A protein surface built mostly from loops poses a mixed chemical problem: nonpolar side chains lie beside charged groups and exposed backbone, and a binder has to cover the former without stranding the latter away from water. Here that surface belonged to an oxidoreductase from Myxococcota, probably involved in sulfite reduction.

The target sequence, possibly one domain of the protein, was: MANPSTPEAPELHPGARRIIRVGAAGKPEIVIDHWQRLVDGDPFPSLNALPVLVSLERAEQERPALEHRLGTWGIWLAGDADPEQVAARVLDRALVAIAVTKFTDGRHYSLARLLRERYGFRGELRAFGDVLPDQLSYMRRCGYTSFELARGKSLETGLRCLDAFSVSYQGNTEDPRPLYRRRG

The starting design, a 70-residue minibinder, was: RSPLEEIKEFFEEEFAGPESPSPNAGEFKEALRKIMRRLESGKADEEEKEELYESFQEIKKILLEEKRAQ

This is the structural model for those sequences.
Amino acid sequence: MANPSTPEAPELHPGARRIIRVGAAGKPEIVIDHWQRLVDGDPFPSLNALPVLVSLERAEQERPALEHRLGTWGIWLAGDADPEQVAARVLDRALVAIAVTKFTDGRHYSLARLLRERYGFRGELRAFGDVLPDQLSYMRRCGYTSFELARGKSLETGLRCLDAFSVSYQGNTEDPRPLYRRRG
Amino acid sequence: RSPLEEIKEFFEEEFAGPESPSPNAGEFKEALRKIMRRLESGKADEEEKEELYESFQEIKKILLEEKRAQ
Repeated sequence: MANPSTPEAPELHPGARRIIRVGAAGKPEIVIDHWQRLVDGDPFPSLNALPVLVSLERAEQERPALEHRLGTWGIWLAGDADPEQVAARVLDRALVAIAVTKFTDGRHYSLARLLRERYGFRGELRAFGDVLPDQLSYMRRCGYTSFELARGKSLETGLRCLDAFSVSYQGNTEDPRPLYRRRG
Repeated sequence: RSPLEEIKEFFEEEFAGPESPSPNAGEFKEALRKIMRRLESGKADEEEKEELYESFQEIKKILLEEKRAQ
């Protein structure tokens, strides 16, 4: 979290948070995100208009309840989910989020790329969990369009990382492995 | 001004014009459309109409406060 507090406007609902989103014009921006990611068993938010993210299993089990909400709903997936098994079940959502359990685990990159390129997902594709600023450019190349950074990470640094690679992106893609290998 | 007219006016102010995207407000756009459609249908009873209007007021409060925070 680059800026740990909203200056004197805490009256937003408790689940509001700042993220980086790449809008339709292609420019990354820090925006306030209202999506409520639920673990299985969490009650839906009392404000019926809040958009919610649920697991694929919960979405299929509770679809009538989700459809009755005023707010839209989306699906989150484990980073190791099998793209062939999940793609048809998520393609119609406005938002699909993919969990990054550890930054050194790259399976989520393949899932994101396949959803976008092979299966044609056209909605917002989000990364959350162990998401580090220096990986955002590669995540964007894999098809991600919004990012919840790991706790304590600077959103402004994330924006700079996305800008730093945008000029050189067209003909050659830098491998971010040096950054994610800094622990080893 | 009726509740439906108030909601429509707010929606047009927030989302009208193809040149004025509101990325911070997009998450609520579909909820506002559902509220308007349900009210326009004539099928909501008085209790549901009150709940829909309350939901609109909460969305409006969030979006206005978000603008002040930015």

All structures were generated by a model, and all effects on binding were predicted from them rather than measured.

At the start, the binder's second helix met target Arg21, His34, Trp35 and Leu70, among others, while its third helix reached target His13, Leu47 and Ala49. Each candidate was made from the best design so far, called the parent, and compared with it.

Ser55Asn, in the binder's third helix, made the design more likely to bind, by the model. Serine had only grazed target Leu70. Asparagine rested against target Leu47, Ala49 and Leu70 and hydrogen-bonded to the backbone of Asn48 and Ala49. Its longer amide side chain probably helped by reaching loop backbone that serine could not. This candidate became the parent.

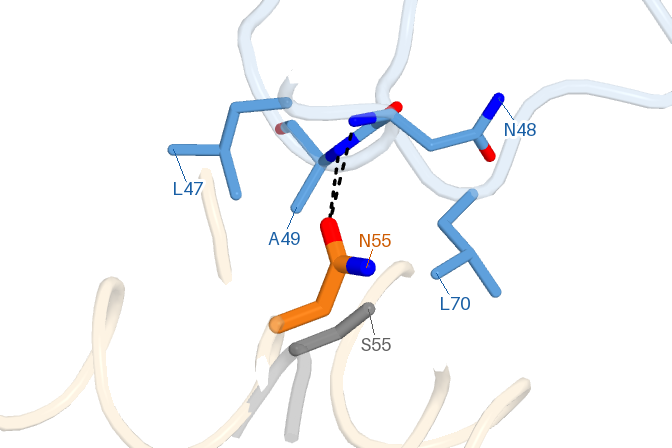
Ser55Asn is shown with target Leu47, Asn48, Ala49 and Leu70, with the old side chain in gray, the new one in orange and the target residues in blue. These views use one predicted model apiece and draw its polar contacts as dashes; the text follows the consensus of the predictions, so the two can differ.

Asn24Ser, in a binder loop, together with Ile62Ser in the third helix, lowered the predicted likelihood of binding. Ser24 kept a hydrogen bond to the backbone of target Ile32, but lost asparagine's bond to Arg21 and its contact with His34. Ile62 had lain against target His13 and His34, whereas serine touched Leu12. Either shortened side chain could have been responsible, and neither was kept.

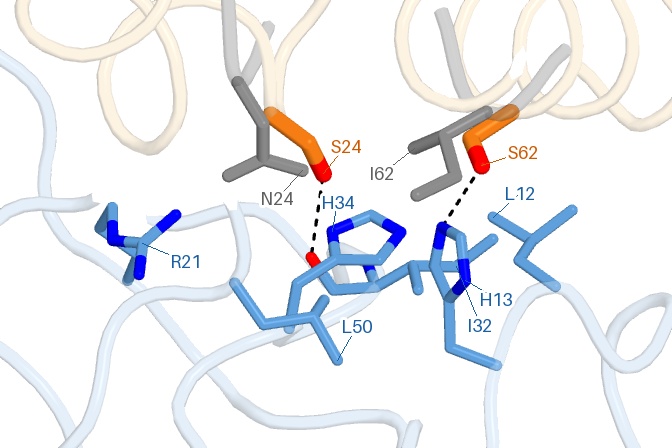
Asn24Ser and Ile62Ser are shown with target Leu12, His13, Arg21, Ile32, His34 and Leu50.

With Ala31Val, in the second helix, the model found binding less likely. Both side chains touched target Leu70, so the added bulk found no new partner. Meanwhile, binder Phe28 lost contact with target Pro51, and binder Lys34 moved its hydrogen bond from the backbone of target Arg69 to that of Leu70. The branched valine may have disturbed a close fit.

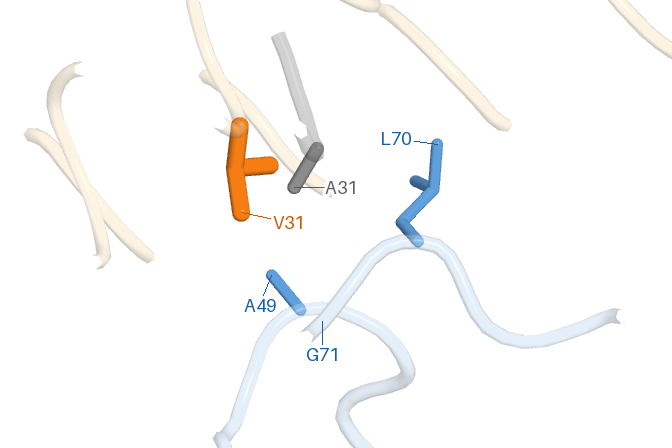
Ala31Val is shown beside target Ala49, Leu70 and Gly71.

A candidate carrying Glu30Val and Ala31Tyr, both in the second helix, was far less likely to bind, by the model. In the parent, Glu30 had no stable target contact and Ala31 sat against target Leu70. The new complex could not be placed reliably, so its contacts offered no explanation. Crowding at position 31 would agree with the valine result, although the change at position 30 could also have mattered.

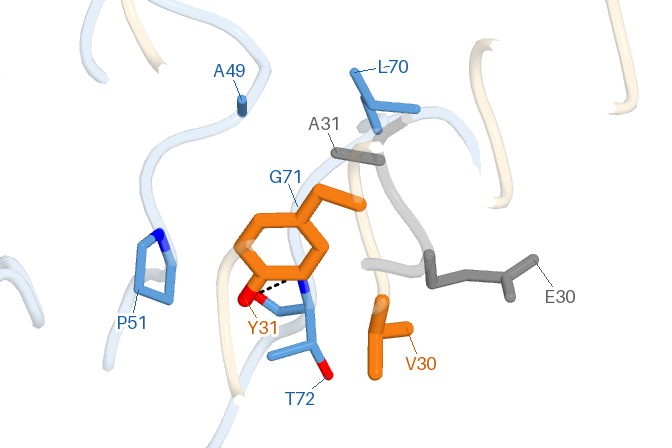
Ala31Tyr and Glu30Val are shown with target Ala49, Pro51, Leu70, Gly71 and Thr72.

Asn24Thr, alone in the binder loop, reduced the modelled chance of binding. Threonine leaned on target Ile32 and His34 but made neither of asparagine's hydrogen bonds, to Arg21 and the Ile32 backbone. Binder Glu27 also lost its bond to target Trp35. Simple contact apparently could not replace the amide's polar interactions, and Asn24 stayed.

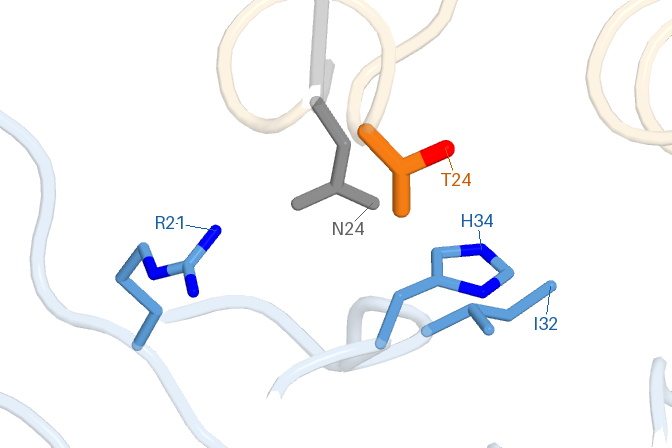
Asn24Thr is shown with target Arg21, Ile32 and His34.

Combining Lys34Tyr in the second helix with Leu52Ala in the third made predicted binding much less likely. Both original residues had pressed against target Leu70, and the lysine had also hydrogen-bonded to the backbone of target Arg69. Tyrosine kept the Leu70 contact without that bond, while alanine scarcely reached Leu70. The lost bond and the thinner nonpolar cover were both plausible causes, but this pair could not separate them.

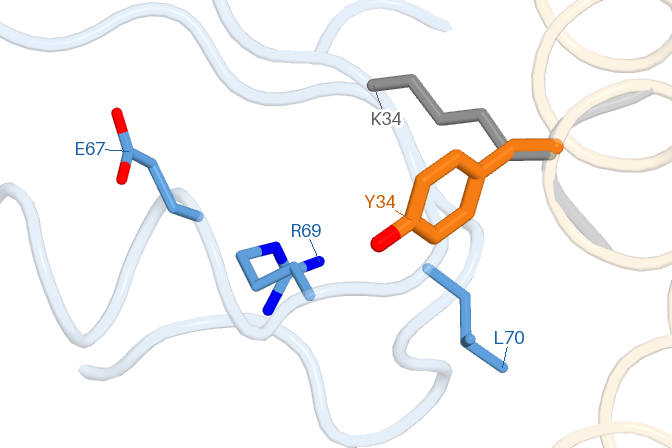
Lys34Tyr is shown near target Glu67, Arg69 and Leu70, with the old binder laid onto the new pose.

Glu27Leu in the second helix and Glu58Phe in the third gave a candidate that the model rated more likely to bind. Glu27 had formed a salt bridge with target Arg21 and a hydrogen bond with Trp35, but had also sat near the like charge of target Glu124. Leucine instead lay against target Trp35 and Pro51. At position 58, phenylalanine gave up glutamate's hydrogen bond to target His13 and covered His13, Leu47 and Leu50. Binder Asn24 also switched a hydrogen bond from target Arg21 to His34.

These ring-bearing and aliphatic patches seemed to suit nonpolar partners, perhaps because a carboxylate is costly to remove from water even when it finds a hydrogen bond. Neither substitution could be credited alone. Both joined Asn55 in the new parent.

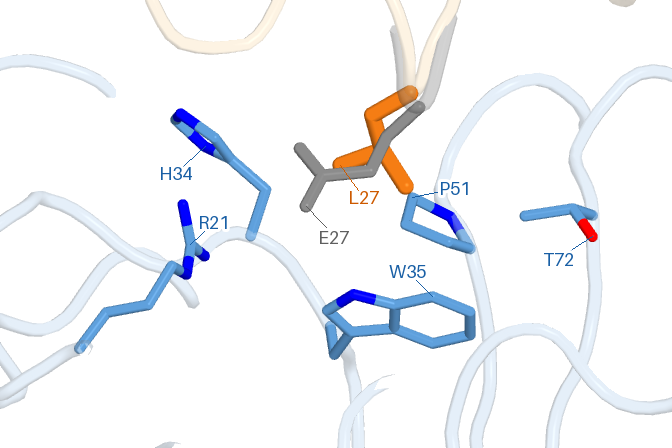
Glu27Leu is shown with target Arg21, His34, Trp35, Pro51 and Thr72.

Lys61Arg with Arg68Ala, both in the third helix, left the predicted likelihood of binding about the same. Lys61 had only brushed target Leu12, whereas arginine hydrogen-bonded to its backbone. Position 68 had no lasting target contact in either form. The extra bond brought no evident benefit, and the parent was retained.

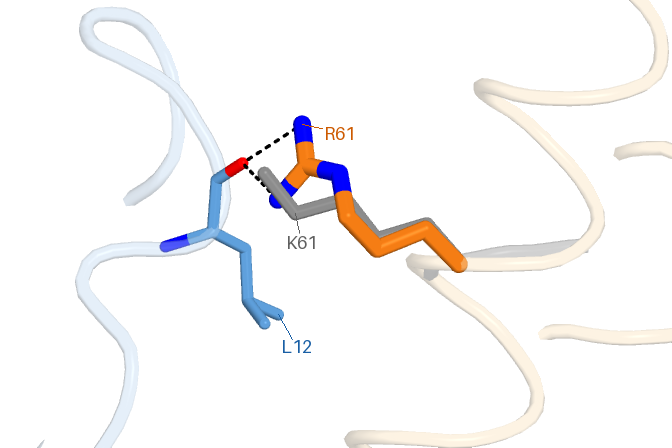
Lys61Arg is shown beside target Leu12.

Ile35Gln in the second helix, paired with Ile59Trp in the third, was far less likely to bind in the model's estimate. Glutamine still touched target Leu70, as isoleucine had. Ile59 had contacted only target Ala49, while tryptophan added His34, Leu50, Pro51 and a hydrogen bond to the Ala49 backbone. However, binder Ile62 lost target His13. The large ring may have crowded the interface, or the polar glutamine may have suited Leu70 poorly. More contacts did not guarantee a better prediction.

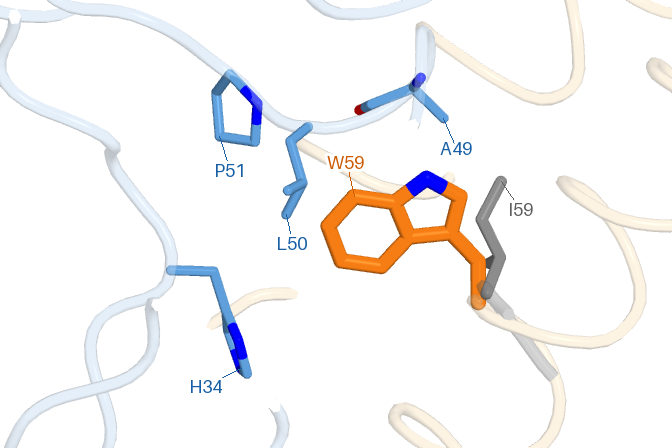
Ile59Trp is shown with target His34, Ala49, Leu50 and Pro51.

Lys34Trp in the second helix and Glu54Arg in the third together lowered the computed chance of binding. Like tyrosine before it, tryptophan kept contact with target Leu70 but lost the bond to the Arg69 backbone. Glu54 had rested on target Leu47, which arginine hardly touched. The repeated pattern suggested a role for lysine's hydrogen bond, although position 34 had not been changed alone.

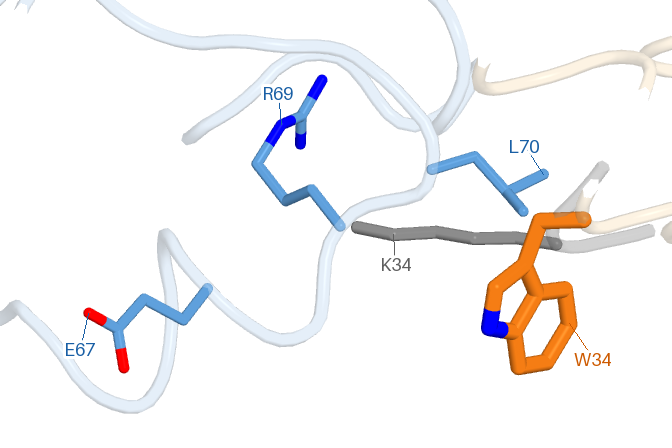
Lys34Trp is shown with target Glu67, Arg69 and Leu70.

Tyr53Phe, in the third helix, made no appreciable difference to predicted binding. Neither ring held a steady contact with the target, so the hydroxyl group presumably mattered little to the interface. The parent kept its tyrosine.

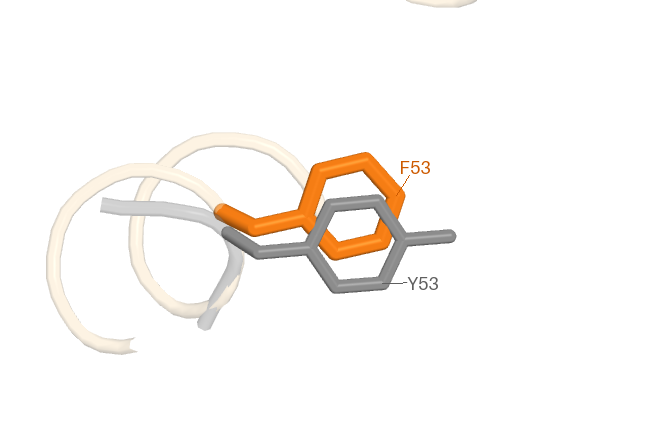
Tyr53Phe is shown with no target residue close enough to be drawn.

Lys61Arg on its own was about as likely to bind as the parent, by the model. Arginine again replaced a glancing contact with a hydrogen bond to the backbone of target Leu12. Such a bond may gain little if water can satisfy the same groups, and the substitution was not carried forward.

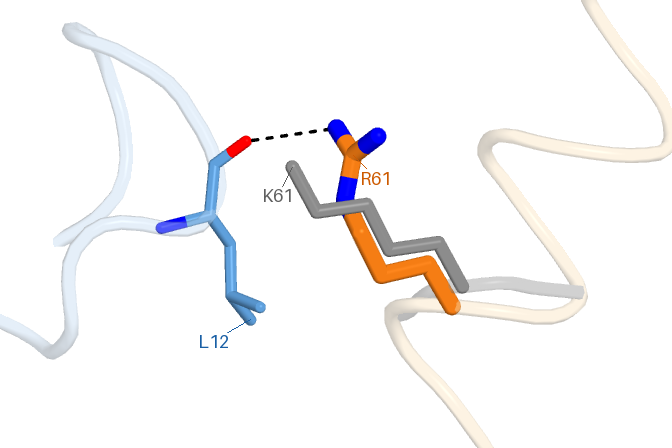
The single substitution Lys61Arg is shown with target Leu12.

Phe28Asn in the second helix and Phe58Asn in the third sharply reduced the predicted likelihood of binding. In the parent, Phe28 had covered target His34 and Pro51, and Phe58 had covered target His13, Leu47 and Leu50. No dependable arrangement emerged for the new complex. Exchanging two broad rings for small polar groups probably removed important packing, though each one's share was unknown.

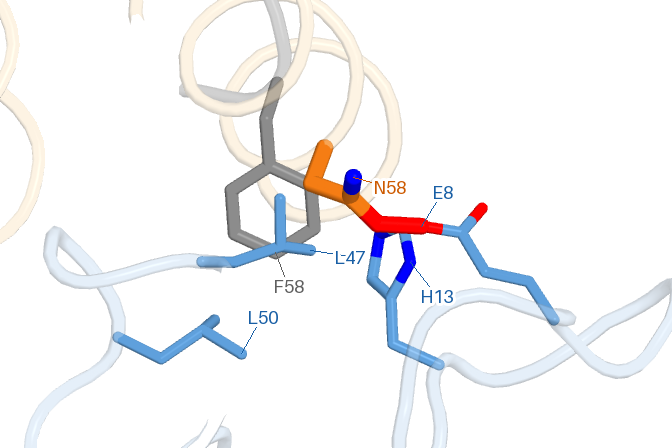
Phe58Asn is shown with target Glu8, His13, Leu47 and Leu50.

After Glu65Ala, in the third helix, the modelled chance of binding was essentially unchanged. Glutamate had lain against target Leu12, while alanine only skimmed target Pro7 and Leu12. That contact appeared to contribute little, and the parent stood.

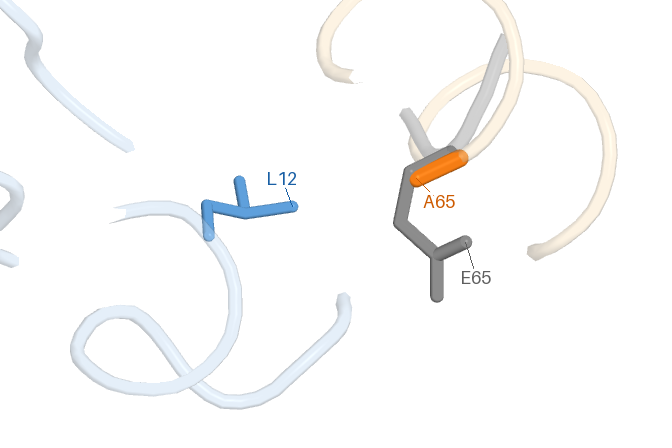
Glu65Ala is shown beside target Leu12.

Leu27Ser, in the second helix, left the design less likely to bind, by the model. Leucine had fitted against target Trp35 and Pro51, but serine made only faint contact with these and with Thr72. Binder Asn24 also returned its hydrogen bond from target His34 to Arg21. This single substitution supported the idea that leucine's nonpolar bulk was useful in itself.

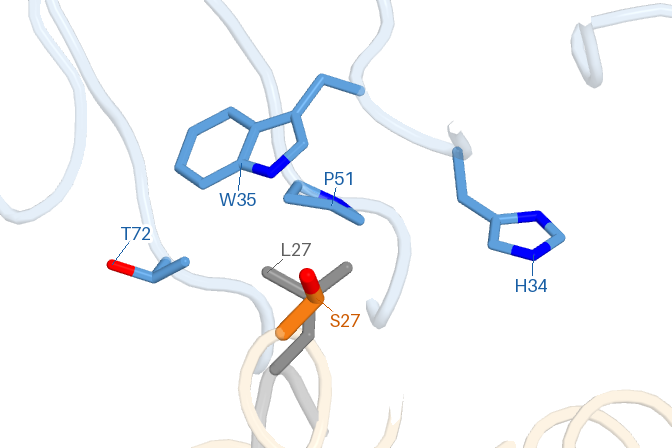
Leu27Ser is shown with target His34, Trp35, Pro51 and Thr72.

Phe28Leu, at the neighboring binder position, made binding far less likely in the prediction. Although still nonpolar, leucine lost the ring's contacts with target His34 and Pro51 and found no stable replacement. Binder Leu27 also lost target Pro51, and binder Ile62 lost target His13. Phenylalanine's reach and flat shape therefore seemed to matter beyond its hydrophobicity.

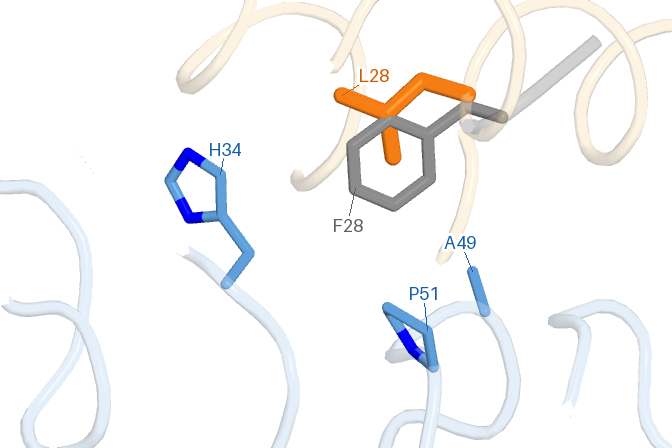
Phe28Leu is shown with target His34, Ala49 and Pro51.

Phe28Asn with Ile35Ala, both in the second helix, was much less likely to bind, according to the model. Asparagine failed to hold the ring's contacts, while alanine still touched target Leu70. The binder shifted, gaining hydrogen bonds to the backbone of target Glu67 and His68 as its Asn24 lost hold of target Ile32 and His34. Loss of the ring was a likely cause, given Phe28Leu, but Ile35Ala could have contributed.

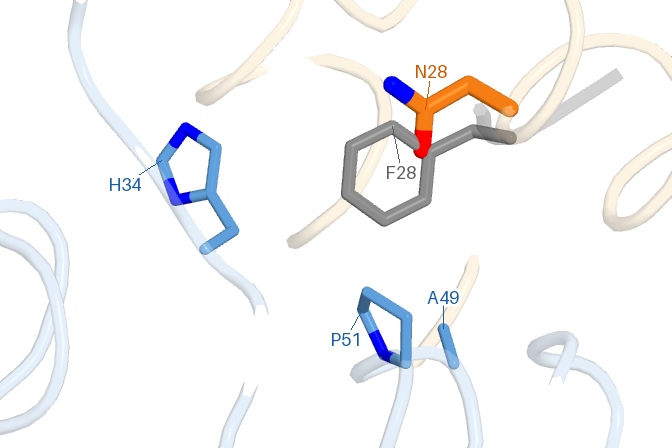
Phe28Asn is shown with target His34, Ala49 and Pro51.

The best design overall carried Glu27Leu, Ser55Asn and Glu58Phe. By the model, it was far more likely to bind than the start, and its interface was predicted with confidence.

Its sequence was: RSPLEEIKEFFEEEFAGPESPSPNAGLFKEALRKIMRRLESGKADEEEKEELYENFQFIKKILLEEKRAQ

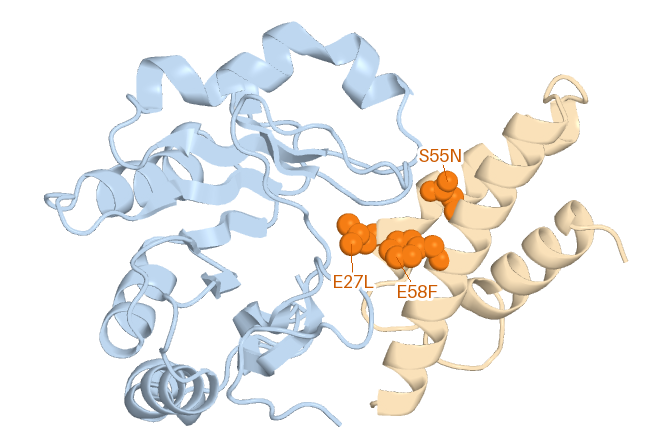
The whole final complex is shown with the target in pale blue, the binder in pale orange and the side chains that differ from the start as orange spheres.

For this target, the predictions favored fitted nonpolar surfaces combined with hydrogen bonds to exposed backbone. The clearest preference was for phenylalanine at binder position 28, against target His34 and Pro51. Leucine at 27 suited target Trp35 and Pro51, and phenylalanine at 58, tested only in pairs, covered target His13, Leu47 and Leu50. Asparagine was favored at 55, for the backbone of target Asn48 and Ala49, and at 24, for target Ile32 and His34. Around target Leu70, the predictions favored a small binder Ala31 and, less certainly, keeping Lys34, Ile35 and Leu52.

The changes tried at binder positions 53, 61, 65 and 68 mattered little. Those to avoid were removing the ring at 28, putting serine at 27, replacing the amide at 24 and enlarging 31, with paired substitutions also cautioning against aromatics at 34, tryptophan at 59 and serine at 62.